Researcher: The target is a Halobacterial output domain-containing protein from Halobiforma: MVTNDCDRSPDEPLLRTERRESESILQTLVRAIAAAEGVPAAELEALYESVDAGALAELLEHADRRGTEVRVGFTVGEYDVVASLEETMTVHVYDGQ

The starting nanobody, numbered sequentially along the chain, is: QVQLVESGGGLVQAGGSLRLSCAASGFTSGILSMAWYRQAPGKEREWVAAINIRGGTTRYADSVKGRFTISRDNAKNTVYLQMNSLKPEDTAVYYCNVLRRNPDYLVETYWGQGTQVTVSA

In silico complex, binder last:
């Protein structure tokens, strides 16, 4: 595979994750943010679970049950996060600066 | 071939200091963070400290705050753990951990082989 080293642009994600069959929507969100922060997901999950991530996960779980495609963006700390729920769930993390 | 090699472990008396090193080779790009974990006999591996490569932000477990310092040599992809005021409960095998994004931006995790730290009373 040829690695494309296209120069960094403001729209380039820092990282992305795809939901695993064994993960909840919340776990997928937390794993993405924890990877960006460089800390274990367990540490980060306790910090975010009761604030924005929990409510967002409930909204996405509702949409998932109804088969509705959803794309939501939000900010956590220094990061902009985009969660997309289509055939599968994908999370993109951007440096928000 | 990606490799993580830890060094600097050893035997030290309580109150002493050690400096651990982890040399990361074979990573052409995409390192997100470097971290230290430790595992004492009969216990689960636990996180100790991490440094986020972008921005250089450091984080520490409560049990080591104020005593341990993580740092990085930007030129060498080498991370260090300065361990001061060591206690017998710091005795463990210390592991280097690297998180990397691949060319598709997906996250991968890499571990070193570990280095033993023993703190005698």
């Amino acid at each position: 595979m040829v690695t494309n080293d296209c120069d960094r642009s403001p729209d380039e994600p820092l990282l992305r994750t795809e939901r695993r069959e064994s993960e909840s929507i919340l776990q997928t969100l937390v794993r993405a943010i924890a990877a960006a922060e460089g800390v274990p997901a367990a540490e980060l999950e306790a910090l975010y679970e009761s604030v924005d991530a929990g409510a967002l996960a409930e909204l996405l779980e509702h949409a998932d049950r109804r088969g509705t495609e959803v794309r939501v963006g939000f900010t956590v700390g220094e990061y902009d996060v985009v969660a997309s729920l289509e055939e599968t769930m994908t999370v993109h993390v951007y440096d928000g600066q | 071939q990606v490799q993580l090699v830890e060094s600097g472990g050893g035997l030290v008396q309580a109150g002493g200091s050690l400096r651990l090193s982890c040399a990361a080779s074979g990573f052409t790009s995409g390192i997100l963070s470097m971290a230290w974990y430790r595992q004492a006999p009969g216990k689960e591996r636990e996180w100790v400290a991490a440094i986020n490569i972008r921005g250089g932000t450091t984080r520490y477990a409560d049990s080591v705050k104020g005593r341990f310092t993580i740092s990085r040599d930007n030129a060498k992809n080498t991370v260090y753990l300065q361990m001061n005021s060591l206690k017998p409960e710091d005795t463990a095998v210390y592991y280097c951990n690297v998180l990397r994004r691949n060319p598709d931006y997906l996250v991968e995790t890499y571990w070193g082989q570990g280095t033993q730290v023993t703190v005698s009373a």

Modeller: Every structure and binding outcome here is a computer prediction, not a measurement.

Researcher: The first mutant has R54L and R101L. Binder R54, in CDR2, grazes target L14 and D95; R101, in CDR3, hydrogen-bonds to the target's P13 and L14 backbone. Is affinity enhanced?

Modeller: No, predicted affinity is greatly diminished, so the starting design remains the parent. No reliable pose emerges. Leucine's side chain cannot hydrogen-bond, which may matter at 101, but the swaps aren't separated.

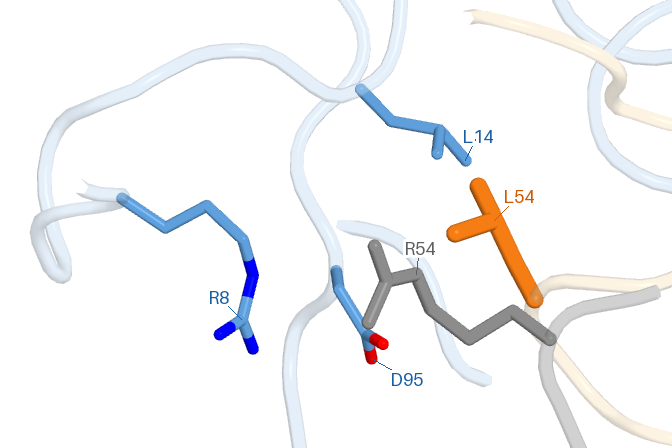
R54L laid onto the parent's pose near target R8, L14 and D95, with the old side chain gray, the new orange and target residues blue. Each close-up shows one of several predicted models, with close polar atoms joined by dashes; some don't hold up in repeat predictions, and the text doesn't count them.

Researcher: Binder S33, in CDR1, brushes target G38. Would S33I with R54Y compromise the hold?

Modeller: Yes, the modelled hold weakens. I33 lies against target A36 and G38, and Y54 against R8 and L14, but binder V107 leaves target A35. The added bulk may shift the fit.

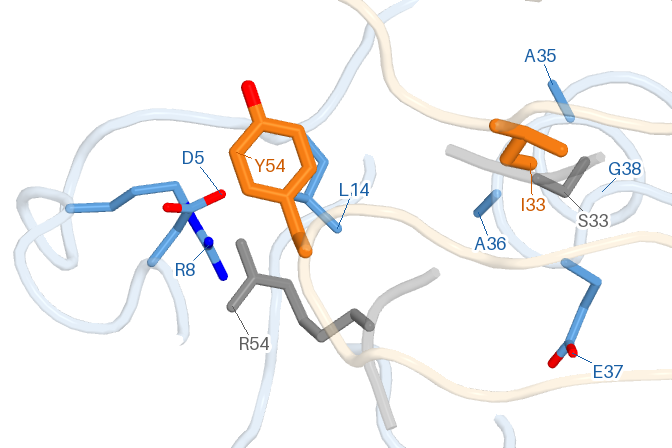
S33I and R54Y near target R8, L14, A36 and G38.

Researcher: Binder G55, in CDR2, has no lasting contact. Should G55R be avoided?

Modeller: No, it boosts predicted binding and joins the parent. Arginine forms salt bridges with target E78 and D95, apparently exploiting an acidic patch that glycine cannot reach.

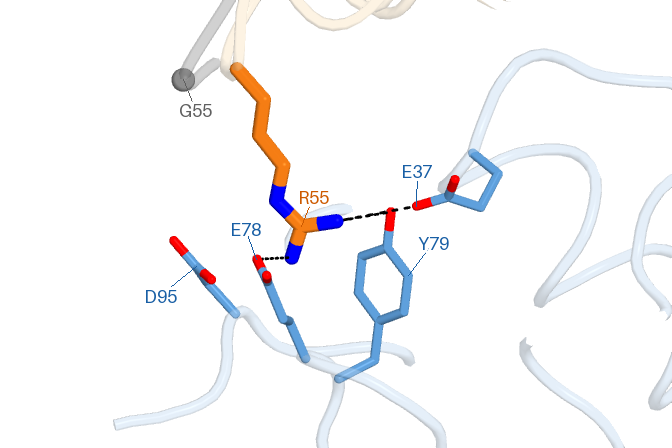
G55R near target E78, Y79 and D95.

Researcher: Binder N52 hydrogen-bonds to the target's A36 backbone, R55 has those bridges, and V107 rests on target L15 and A35. Do N52D, R55G and V107I give better affinity?

Modeller: No, far poorer predicted affinity, with no dependable pose. The starting design docks with G55, so the other swaps probably contribute, perhaps by putting aspartate near target acids.

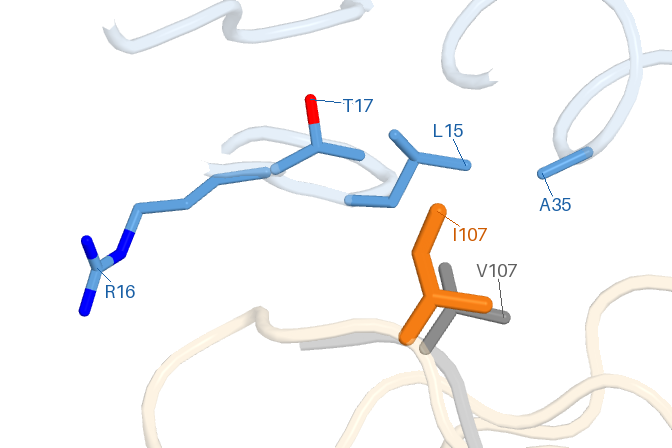
V107I near target L15, R16 and A35.

Researcher: In CDR3, Y105 covers target E12, P13, L15 and R16, pairing backbones with R16, which binder L106 also touches. Is binding lost with Y105E and L106Y?

Modeller: Yes, predicted binding declines steeply. E105 keeps the backbone pairing but packs only against P13, while Y106 reaches target T17 and hydrogen-bonds to E18. Losing the ring at 105 may outweigh those additions.

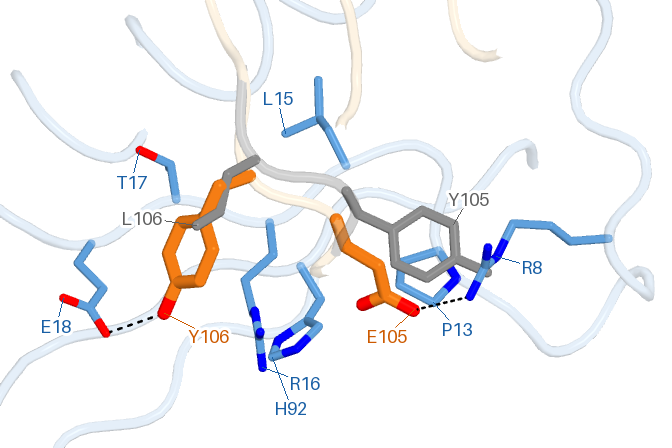
Y105E and L106Y near target P13, R16, T17 and E18.

Researcher: Binder R54 now salt-bridges to target D95, and R101 to E12, alongside its backbone bonds. Do R54L and R101S enhance affinity?

Modeller: Yes, predicted affinity rises, and both carry forward. L54 nestles against target L14 and D95, and S101 keeps a hydrogen bond to the L14 backbone. Serine's ability to bond there may distinguish this from the first mutant, though the parent also differs.

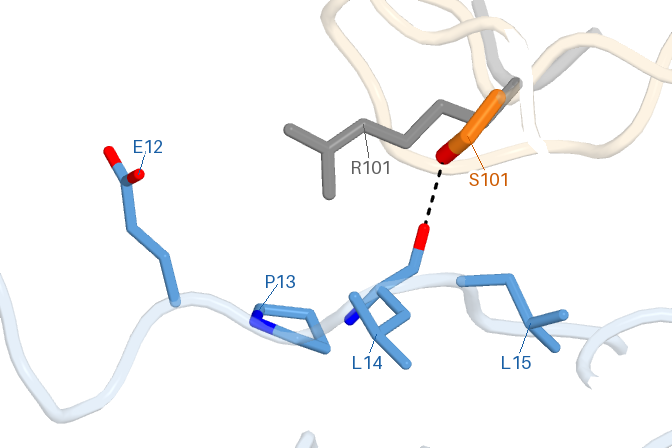
R101S near target E12, P13 and L14.

Researcher: In CDR3, L99 skims target A35 and G38, D104 bonds through its backbone to target R16, and Y105 also hydrogen-bonds to target E12. Would L99V, D104N and Y105D compromise the hold?

Modeller: Yes, severely, in the prediction. V99 and N104 change little. D105 gains a salt bridge to target R8 but loses E12, so charge may be a poor substitute for the ring.

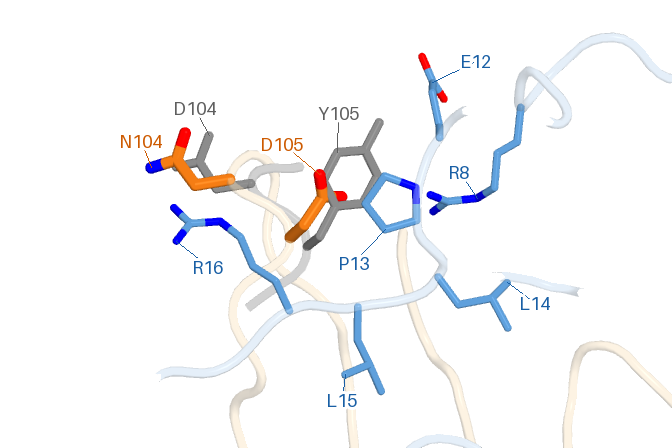
Y105D and D104N near target R8, E12 and R16.

Researcher: Should S101L with Y105E be avoided? They replace the binder's serine at target L14 and its tyrosine over P13 and L15.

Modeller: Yes, predicted binding plummets, with no credible pose. Either the missing serine hydroxyl or the missing ring could be responsible.

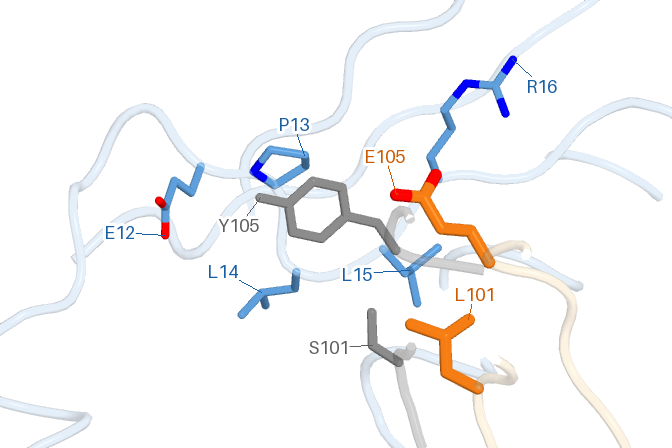
S101L and Y105E near target E12, P13, L14 and L15.

Researcher: Binder S33 now rests on target G38. Does S33D, with Y105R replacing that same ring, improve affinity?

Modeller: No, predicted affinity is much poorer and the pose is uncertain. Aspartate near target E37 could be repelled, and arginine may not replace tyrosine's packing.

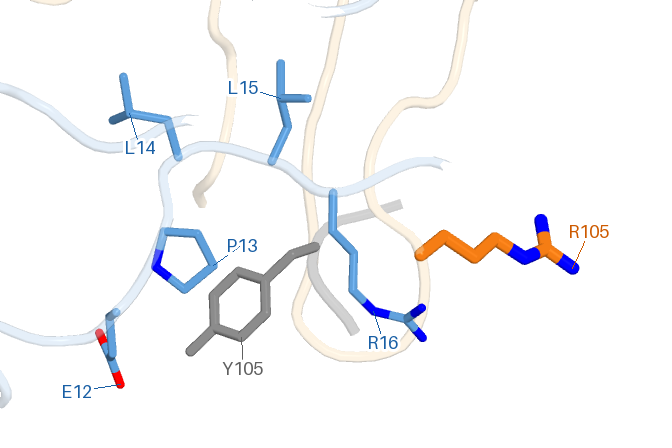
Y105R laid onto the parent's pose near target E12, P13, L15 and R16.

Researcher: Beside S33, binder N52 bonds to the target's A36 and E37 backbone, while R59, in CDR2, salt-bridges to E37 and touches V39. Is binding lost with S33K, N52S and R59F?

Modeller: Yes, predicted binding collapses, leaving no trustworthy pose. All these swaps alter residues around target E37, so blame is hard to divide.

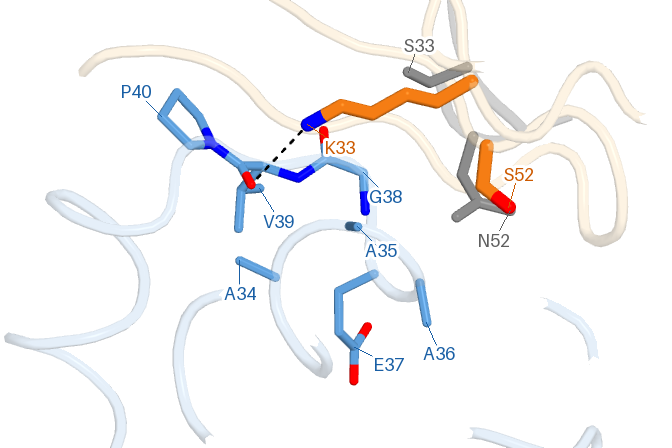
S33K and N52S near target A36, E37 and G38.

Researcher: Binder L32, in CDR1, grazes target L14, L15 and A35; R59 holds target E37, and L106 touches target R16. Do L32I, R59M and L106F enhance affinity?

Modeller: No, predicted affinity is diminished. I32 meets target A36, F106 spans R16 to E18, and M59 touches V39 and L47. The extra packing may not repay the lost E37 salt bridge.

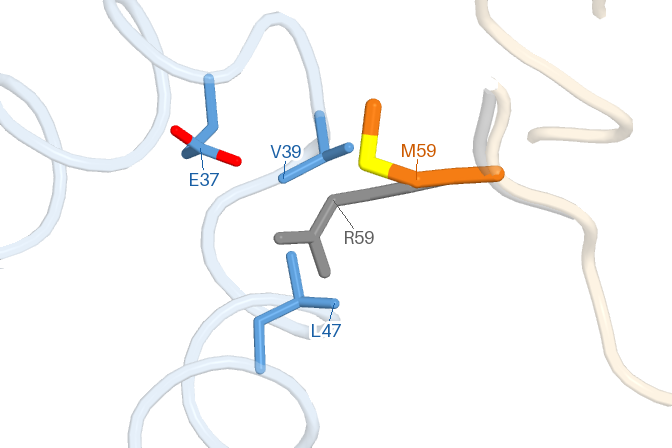
R59M near target E37, V39 and L47.

Researcher: With binder S33 on target G38, L99 skimming A35 and L106 on R16, would S33A, L99N and L106R compromise the hold?

Modeller: Unlikely; the modelled hold tightens, making this the parent. A33 sits against target E37, N99 hydrogen-bonds to the A35 backbone, and R106 salt-bridges to E18 despite like-charged R16 nearby. These polar links may offset backbone bonds lost by binder N52 and R55, though no swap is isolated.

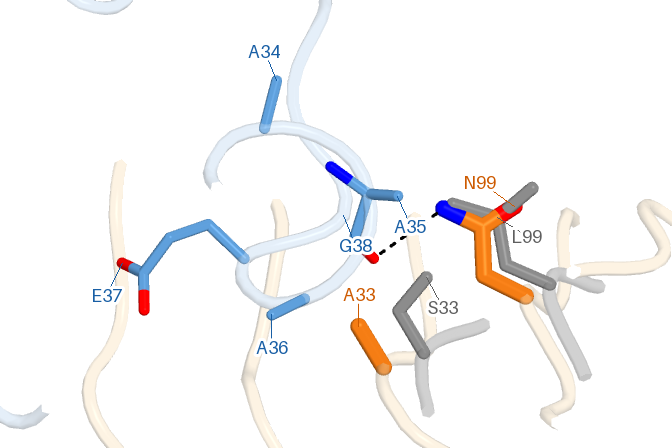
S33A and L99N near target A35, E37 and G38.

Researcher: Binder L54 lies against target L14, Y79 and D95, and Y105 still pairs with target R16. Should L54P and Y105P be avoided?

Modeller: Yes, predicted binding drops sharply. P54 keeps only L14, P105 bonds to target T17 instead, and binder D104 loses R16. Proline lacks a backbone NH, which probably disrupts the strand pairing.

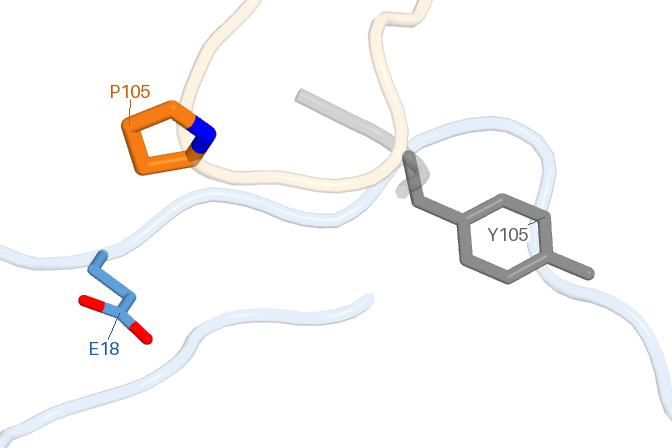
Y105P near target E18, with the parent laid onto the new pose.

Researcher: Binder A33 touches target E37, and V107 touches L15 and A35. Do A33V and V107M give better affinity?

Modeller: No, far poorer in the prediction. M107 keeps its partners, but V33 shifts to target G38, and binder Y37, A50 and N52 lose contacts. Larger side chains may wedge the surfaces apart.

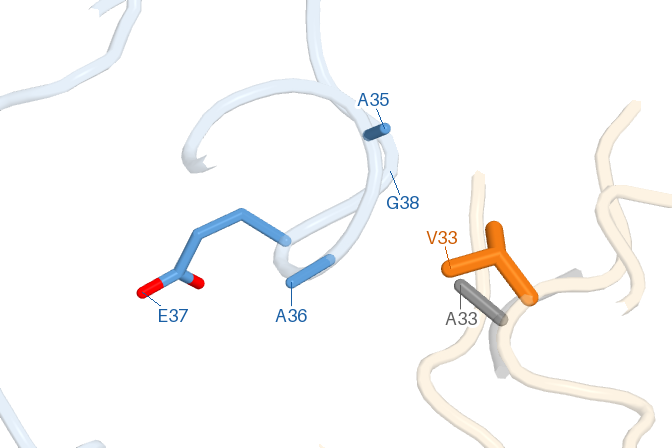
A33V near target A36, E37 and G38.

Researcher: Binder R55 now touches target E78 and Q97 and salt-bridges to D95. Is binding lost with R55Y, plus A33L and Y105E at the target's E37 and P13 contacts?

Modeller: Yes, predicted binding falls drastically, with no convincing pose. Bulk at 33, lost charge at 55 or the missing ring at 105 could each contribute.

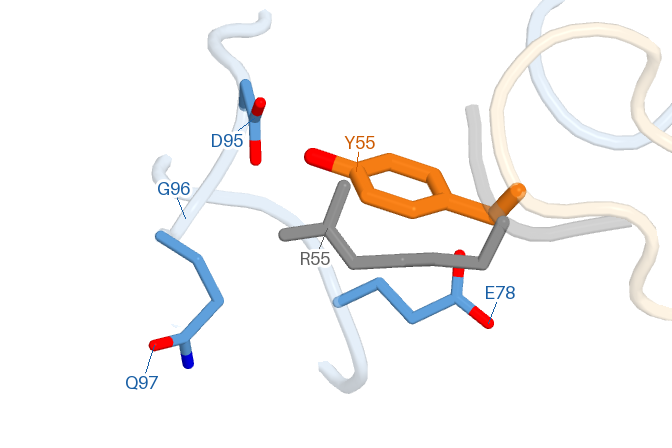
R55Y laid onto the parent's pose near target E78, D95 and Q97.

Researcher: Binder A50, in CDR2, sits on target G38. Does A50H enhance affinity?

Modeller: No, predicted affinity is greatly diminished. Histidine bonds to the target's E37 backbone and touches G38 and V39, but binder L32 leaves target L14 and L15, and binder Y37 leaves P40. The ring probably props the nanobody out of position.

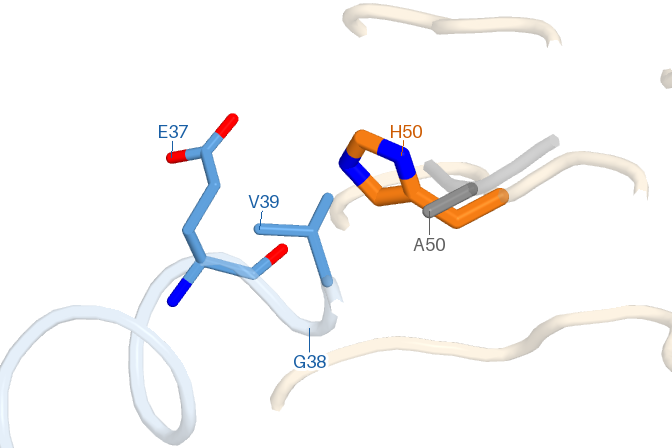
A50H near target E37, G38 and V39.

Researcher: Binder S29, in CDR1, brushes target N4, S101 bonds to target L14, and Y105 covers target P13 and its neighbours. Would S29D, S101R and Y105G compromise the hold?

Modeller: Yes, the modelled hold loosens. D29 makes no lasting contact, R101 bonds to the target's P13 backbone and touches L15, and G105 keeps only the backbone pairing. The contacts don't explain why this costs less than other mutants lacking Y105.

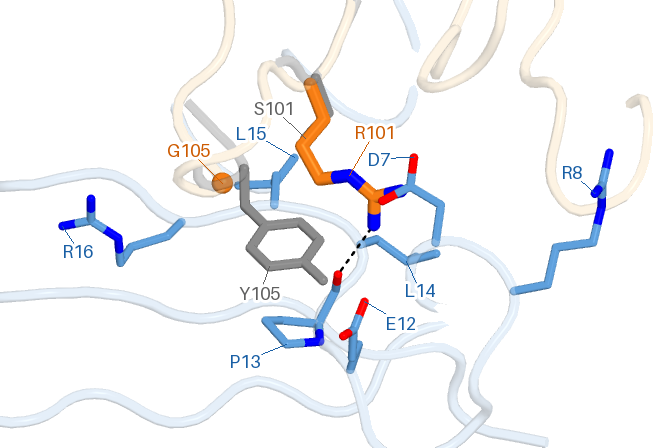
Y105G and S101R near target P13, L15 and R16.

Researcher: Which design is best overall?

Modeller: The parent carrying S33A, R54L, G55R, L99N, R101S and L106R, with a confidently modelled interface and far better predicted binding than the start: QVQLVESGGGLVQAGGSLRLSCAASGFTSGILAMAWYRQAPGKEREWVAAINILRGTTRYADSVKGRFTISRDNAKNTVYLQMNSLKPEDTAVYYCNVNRSNPDYRVETYWGQGTQVTVSA

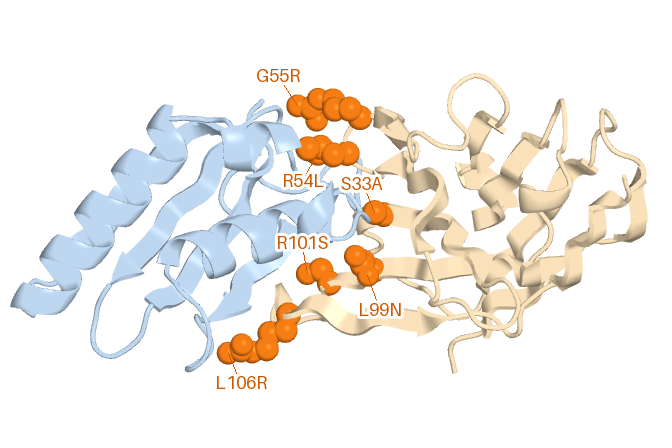
The final complex, with the target pale blue, the binder pale orange and changed side chains as orange spheres.

Researcher: What does this target want from a binder?

Modeller: The predictions favor a CDR3 paired with the target's strand at R16, with tyrosine at 105 covering E12, P13 and L15. They favor arginines facing target acids: 55 at D95, 59 at E37 and 106 at E18. Polar N52 bonds near target E37, while N99 and S101 bond to target backbone. Binder L32, L54 and V107 pack around target L14 and L15, and framework Y37 and W47 around P40. Small residues suit binder positions 33 and 50.

They disfavor bulk at those two positions, leucine at 101, and charge or proline at 105. Only G55R and A50H appear alone, so the other preferences are less certain.